# Exploring a minibinder's interface with a Vairimorpha protein

The starting design was a 72-residue helical minibinder, modelled against a largely helical patch of a cell apoptosis-related protein from Vairimorpha. The target sequence may represent just one domain of that protein.

Target: MSNENKNDEILRQILDDRSYSSFGNLKHLNKDKFLKLQDMILEYYNTEHKRISYCEYLNIINKLEELTYKSEIRFKRKNDMFDLSDIE

Starting design: SALMRAIRTLMRQIMGLKRKLRSLQRQLRAAEAAGGPGSRRRAKDLRMQIQNTKFFIRQGMENLRKKLAMLN

Computed backbone of the complex, before any changes:
Amino acid sequence: MSNENKNDEILRQILDDRSYSSFGNLKHLNKDKFLKLQDMILEYYNTEHKRISYCEYLNIINKLEELTYKSEIRFKRKNDMFDLSDIE
Amino acid sequence: SALMRAIRTLMRQIMGLKRKLRSLQRQLRAAEAAGGPGSRRRAKDLRMQIQNTKFFIRQGMENLRKKLAMLN
């Protein structure tokens, strides 16, 4: 028996209906991001110990994109005029 | 093939999301034009839905780029 069913049951209980539906749609759209977002949601719940509102869910999504964006910026700055040997 | 079917499905999903985004943006403009406290609450909700829809489009496009690269 897969632990994936247990994670889905937990997410159904901690996310409101709109957030759960939105989160589920990501699975078929981008599986890698679905798995990362799932981990972030579960970590948030383990810290806050409460149901997650749609606003909070969107904040977690923003955090996920900030991590991706920062990675892209570092790569872009390596190609720019900055001398990156300077770690100041 | 399975890869081509996945690509076509993903393209349909992205197009549907883009249609949803345009509809939400029209609704937001209408809410902003109406004014008042009820319209401000609706506009706030619409902005959240727009944010969510834009996120999904970006994730779909990222996945599509990866799958198209697999054809080469």

Every structure here was computed, and each outcome was inferred from a model's assessment of the interface rather than measured.

The binder's second helix made most of the contacts. Its Met48, Phe55 and Phe56 lay along a hydrophobic stretch that included the target's Leu26, Leu29, Tyr54 and Leu58, with salt bridges around the edges. From the first helix, Gln13 and Leu17 reached over to target Leu29. Each variant below was built from the best design so far and compared with it.

## 1. R58H + E62A

The binder's Arg58 and Glu62 formed salt bridges with target Glu65 and Lys33, respectively. The predicted verdict on replacing them was strongly destabilizing for binding. His58 only grazed target Glu65, and Ala62 hardly reached target Asn30. Losing both charge pairs probably explained the drop, though their separate costs were unknown.

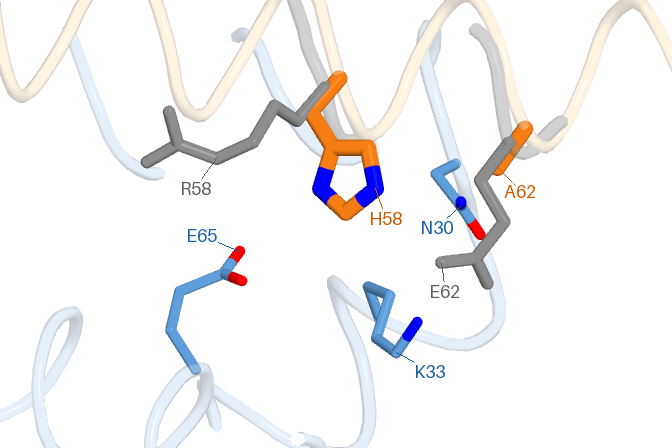
R58H + E62A near target Asn30, Lys33 and Glu65, with old side chains in gray, new ones in orange and target residues in blue. Throughout, dashed lines are the polar contacts of just the one model drawn; only those that persist from model to model count as bonds in the text.

## 2. F55N + E62Y

Binder Phe55 nestled among target Leu26, Ile61, Leu64 and Glu65, while Glu62 paired with target Lys33. In this model, the mutations appeared to leave the binder far worse at binding. The variant could not be placed reliably. A small, polar asparagine seems a poor substitute for a ring in such oily surroundings, but Tyr62 may also have hurt.

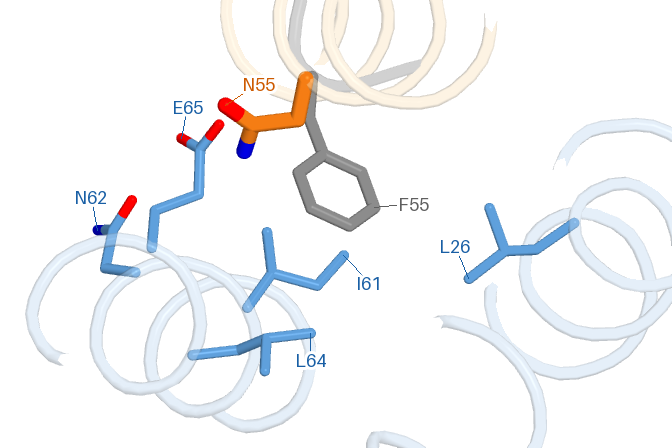
F55N overlaid on the earlier pose, among target Leu26, Ile61, Leu64 and Glu65.

## 3. S39G + Q59M

Binder Ser39 had no consistent target contact, whereas Gln59 lay against target Leu26 and Asn30 and hydrogen-bonded to Glu65. With these mutations, predicted binding rose, making this the best design so far. Met59 gave up the Glu65 bond, kept the packing and a backbone hydrogen bond to Asn30, and also reached target Lys33. That added packing may have helped, but Gly39 could not be ruled out.

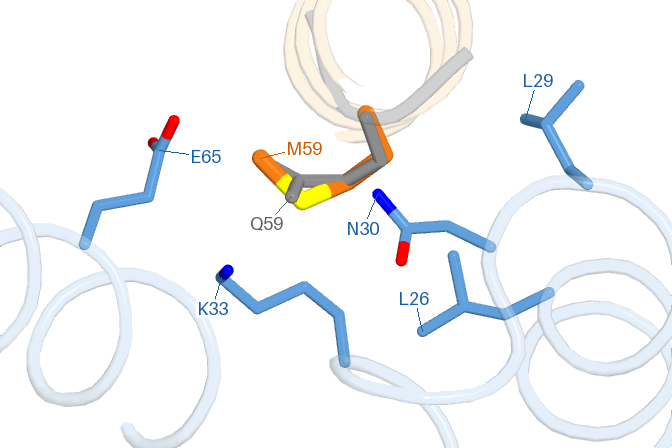
Q59M beside target Leu26, Asn30, Lys33 and Glu65.

## 4. M48F + Q51L

Binder Met48 rested on target Tyr54, Cys55 and Leu58, and Gln51 hydrogen-bonded to target Asn62 and the backbone of Leu58. The computed effect was sharply destabilizing for binding. Phe48 kept the same neighbours, but Leu51 made no lasting contact. The missing hydrogen bonds were a likely cause, perhaps compounded by the stiffer ring at 48.

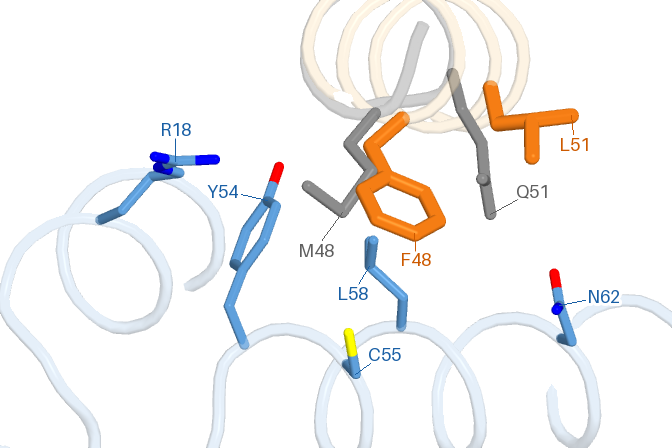
M48F + Q51L near target Tyr54, Cys55, Leu58 and Asn62.

## 5. F56A + E62Q

Binder Phe56 covered target Ser22, Asn25, Leu26 and Leu29, while Glu62 bonded to target Asn30 and Lys33. In the model, the binder emerged better at binding, and both mutations were carried forward.

Ala56 only brushed target Leu29, and Gln62 kept the Asn30 hydrogen bond without the salt bridge. Elsewhere, binder Leu10 and Asn63 gained packing against Leu29, Asn52 gained a hydrogen bond to target Tyr54, and binder Lys66 no longer sat near the like-charged target Lys33. Removing the bulky ring may have let the helices settle more comfortably.

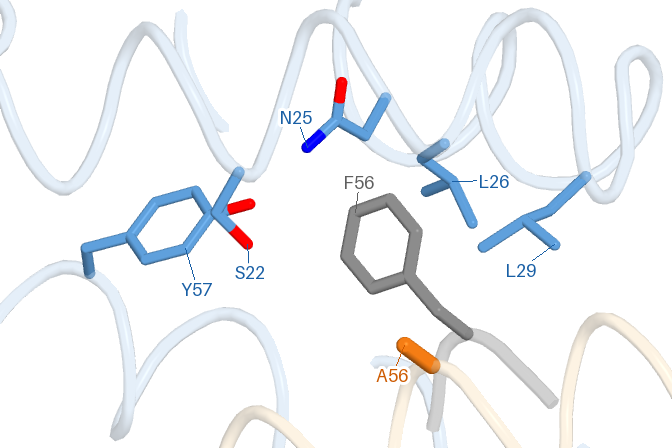
F56A facing target Ser22, Asn25, Leu26 and Leu29.

## 6. K18M + M59Q

Binder Lys18 had no regular partner on the target, and Met59 touched target Leu26, Asn30 and Lys33. Binding held steady, per the model, and neither mutation was kept. Gln59 regained its hydrogen bond to target Glu65, and binder Gln62 found one to Lys33. Polar bonds apparently could stand in for methionine's packing.

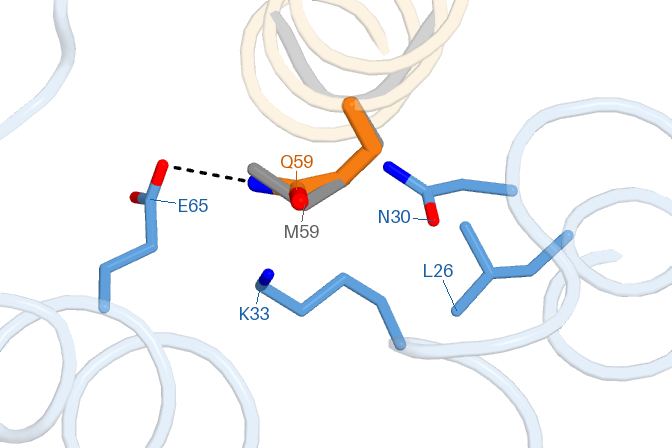
M59Q near target Leu26, Asn30, Lys33 and Glu65, with the old binder overlaid on the new pose.

## 7. L10K + Q62R

Binder Leu10 leaned on target Leu29, and Gln62 hydrogen-bonded to target Asn30. The prediction judged this pair severely destabilizing for binding. No dependable pose emerged. Either new positive charge could have been responsible, one beside a hydrophobic leucine and the other near target Lys33.

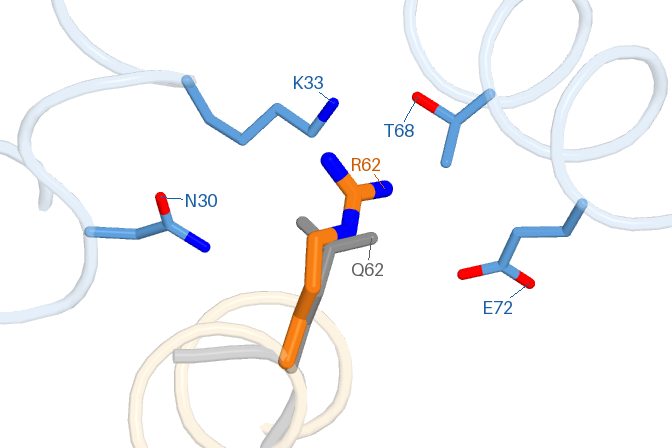
Q62R overlaid on the earlier pose, near target Asn30, Lys33, Thr68 and Glu72.

## 8. M48V + M59H

The two binder methionines occupied separate patches, Met48 by target Tyr54 and Leu58, and Met59 by target Leu26 and Asn30. As modelled, the variant looked much worse at binding. Its position on the target was uncertain. Short, branched valine and rigid, polar histidine may both struggle to reproduce methionine's flexible reach.

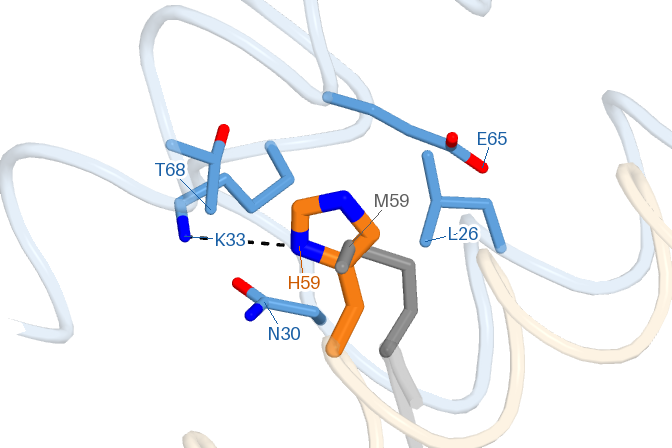
M59H with target Leu26, Asn30, Lys33 and Glu65.

## 9. M48I + Q62M

Binder Met48 spanned target Tyr54, Cys55 and Leu58, while Gln62 bonded to target Asn30. After these swaps, predicted binding fell steeply. Ile48 missed Cys55, and Met62 lay against target Thr68 instead of bonding to Asn30. Binder Asn52 and Met59 also lost some packing, suggesting that the disturbance spread along the helix.

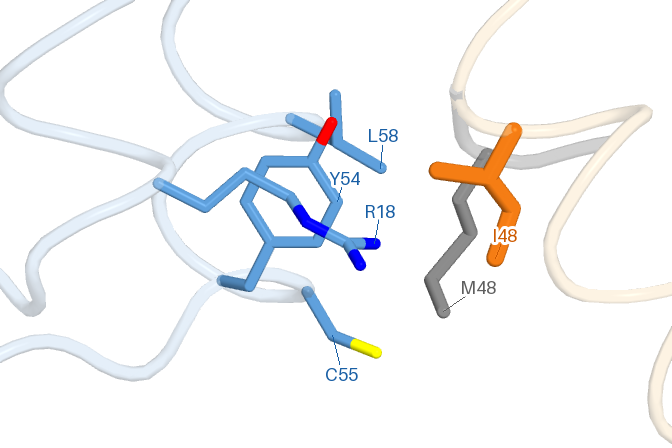
M48I beside target Tyr54, Cys55 and Leu58.

## 10. Q62E + R65A

Binder Gln62 hydrogen-bonded to target Asn30, and Arg65 made no persistent target contact. The computed verdict was neutral for binding, so the best design so far stood. Glu62 recovered its salt bridge with target Lys33, apparently a fair trade for the hydrogen bond. This hinted that variant 5 owed more to F56A than to E62Q.

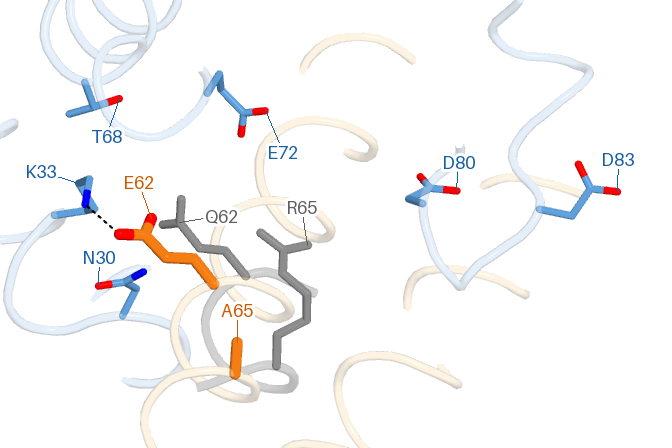
Q62E + R65A with target residues including Asn30, Lys33, Thr68 and Glu72.

## 11. K18M + N63T

Binder Lys18 lacked a steady partner, while Asn63 touched target Leu29 and Asn30 and hydrogen-bonded to Leu29's backbone. In this model, the binder seemed no better or worse at binding, and the variant was set aside. Thr63 preserved the backbone bond and added one to Asn30, and binder Gln62 bonded to target Lys33. These gains may have offset the packing on Leu29 lost at binder positions 10 and 63.

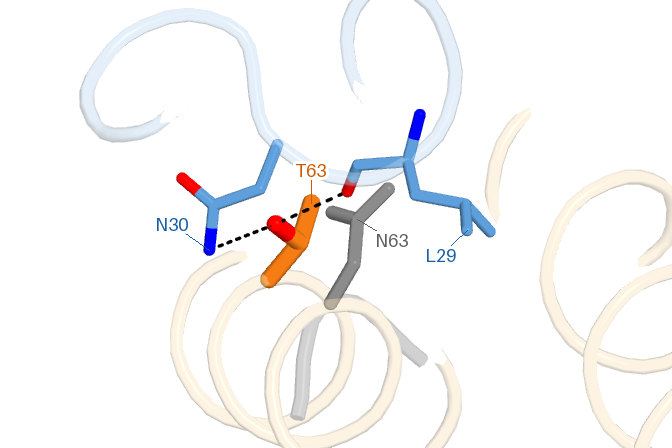
N63T next to target Leu29 and Asn30.

## 12. D45W + N63L

Binder Asp45 formed a salt bridge with target Arg18, and Asn63 held the backbone of target Leu29. With both replaced, binding dropped sharply, per the model. There was no trustworthy pose to inspect. Neither new side chain could make its predecessor's bond, so the helix plausibly lost a polar anchor at each end of the site.

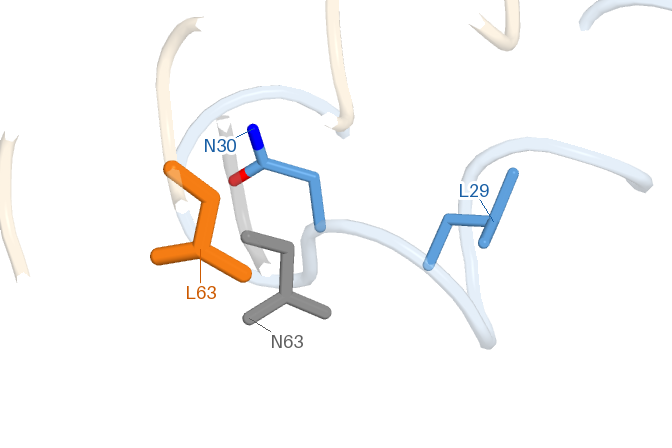
N63L next to target Leu29 and Asn30.

## 13. Q13M + A56I

Binder Gln13 sat against target Leu29, which Ala56 scarcely reached. The change was predicted to be destabilizing for binding. Yet Met13 packed against target His28 and Leu29, and Ile56 also met Leu29. The contacts did not explain the decline.

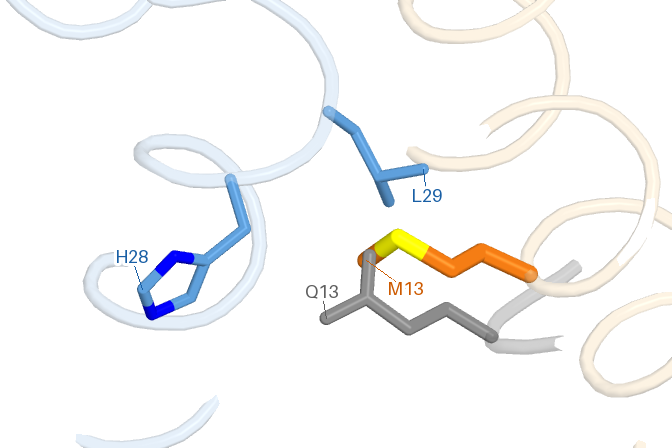
Q13M beside target His28 and Leu29.

## 14. L10V + Q49K

Binder Leu10 touched target Leu29, and Gln49 skimmed target Arg18 and Tyr54. In the model, this pair left the binder worse at binding. The shorter Val10 lost its contact, and Lys49 placed a positive charge near Arg18. Lost packing and repulsion were both plausible contributors.

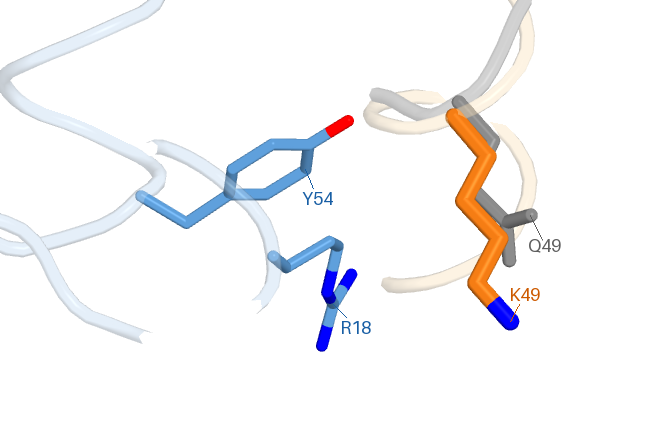
Q49K near target Arg18 and Tyr54.

## 15. N52D + A56L

Binder Asn52 hydrogen-bonded to target Ser22 and Tyr54 and rested on Leu58, while Ala56 made only glancing contact with target Leu29. Predicted binding rose, and the variant became the best design so far.

Asp52 kept those contacts and added packing against Tyr54. Leu56 reached target Asn25, Leu26 and Leu29, and binder Gln49 settled against target Arg18. Leucine may have filled the space without phenylalanine's bulk, and aspartate is a good acceptor for hydroxyl groups, but neither mutation was tested alone.

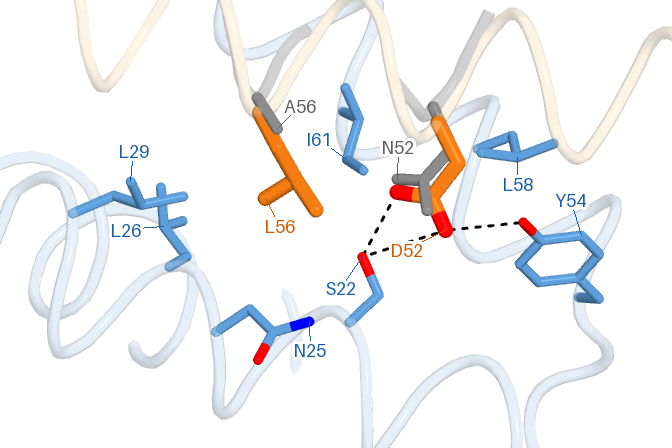
N52D + A56L among target Ser22, Asn25, Leu26, Leu29, Tyr54 and Leu58.

## 16. L56Y + Q62E

Binder Leu56 fitted against target Asn25, Leu26 and Leu29, and Gln62 bonded to target Asn30. The modelled effect was strongly destabilizing for binding. Tyr56 hydrogen-bonded to target Ser22, Tyr57 and the backbone of Phe23, and Glu62 paired with target Lys33, but binder Gln49 lost its hold on target Arg18. Since Q62E had been tolerated earlier, the large ring was the likelier cause, despite its new bonds.

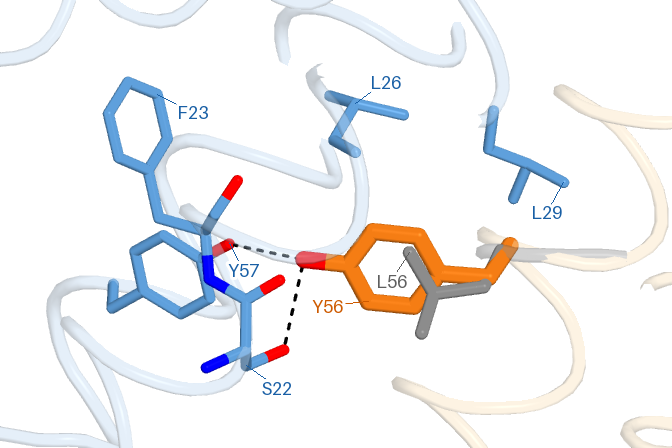
L56Y near target Ser22, Phe23, Leu26 and Tyr57, with the old binder overlaid on the new pose.

## 17. F55D + R58Q

Binder Phe55 occupied the patch around target Leu26, Ile61 and Leu64, and Arg58 paired with target Glu65. Computed binding plunged, and the model found no convincing placement. Asp55 would bring a negative charge to hydrophobic surroundings near Glu65, just as that glutamate lost its positive partner, probably a costly combination.

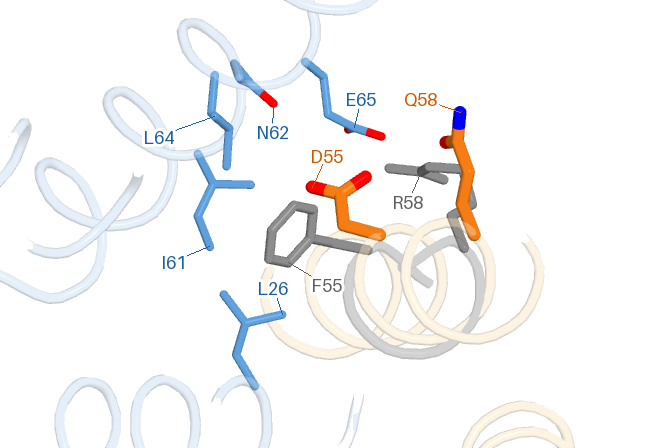
F55D + R58Q overlaid on the earlier pose, near target Leu26, Ile61, Leu64 and Glu65.

## 18. P37K + M59Q

Binder Pro37 made no sustained target contact, while Met59 lay along target Leu26, Asn30 and Lys33. The predicted verdict was neutral for binding, and the mutations were not adopted. As in variant 6, Gln59 bonded to target Glu65 and binder Gln62 to Lys33, again suggesting that either residue could serve at 59.

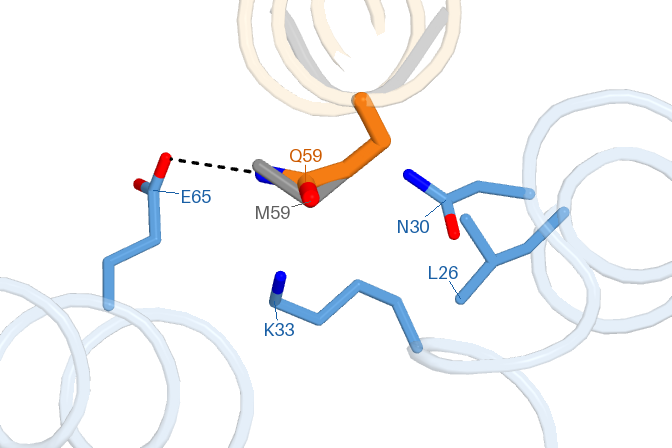
M59Q beside target Leu26, Asn30, Lys33 and Glu65.

## The final design

Variant 15 was the best overall, carrying S39G + N52D + F56L + Q59M + E62Q relative to the start. It was predicted to bind far better than the starting design, and its interface was modelled with confidence.

Final design: SALMRAIRTLMRQIMGLKRKLRSLQRQLRAAEAAGGPGGRRRAKDLRMQIQDTKFLIRMGMQNLRKKLAMLN

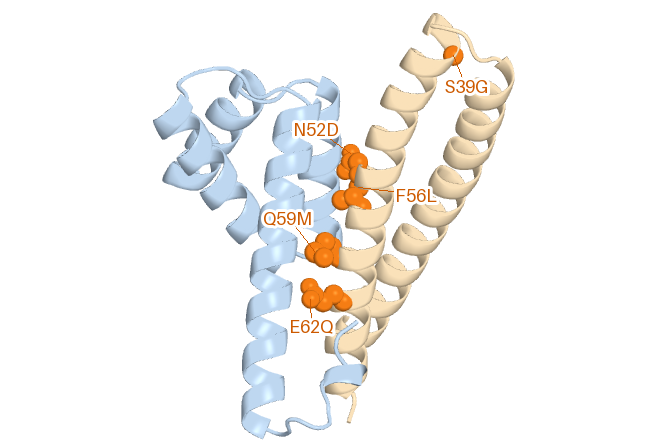
The whole final complex, with the target in pale blue, the binder in pale orange and side chains that differ from the start as orange spheres.

## What this target wants from a binder

The predictions favor a helix with carefully sized hydrophobic side chains. Binder Phe55 covers target Leu26, Ile61 and Leu64, flexible Met48 spans target Tyr54, Cys55 and Leu58, and medium-sized Leu56 meets target Leu26 and Leu29. Leu10, Gln13 and Leu17 on the binder's first helix help enclose Leu29.

Around that core, they favor matched polar partners: binder Asp45 for target Arg18, Arg58 for target Glu65, Gln51 for target Asn62, and Asp52 for target Ser22 and Tyr54. There is more freedom near target Asn30 and Lys33, where the binder tolerated methionine or glutamine at 59, glutamine or glutamate at 62, and asparagine or threonine at 63.

The predictions argue against small polar or charged residues at binder position 55, aromatic rings at 56, branched or aromatic replacements at 48, positive charges at 10, 49 or 62, and hydrophobic substitutes for the polar anchors. Because the mutations came in pairs, each of these preferences remains an inference.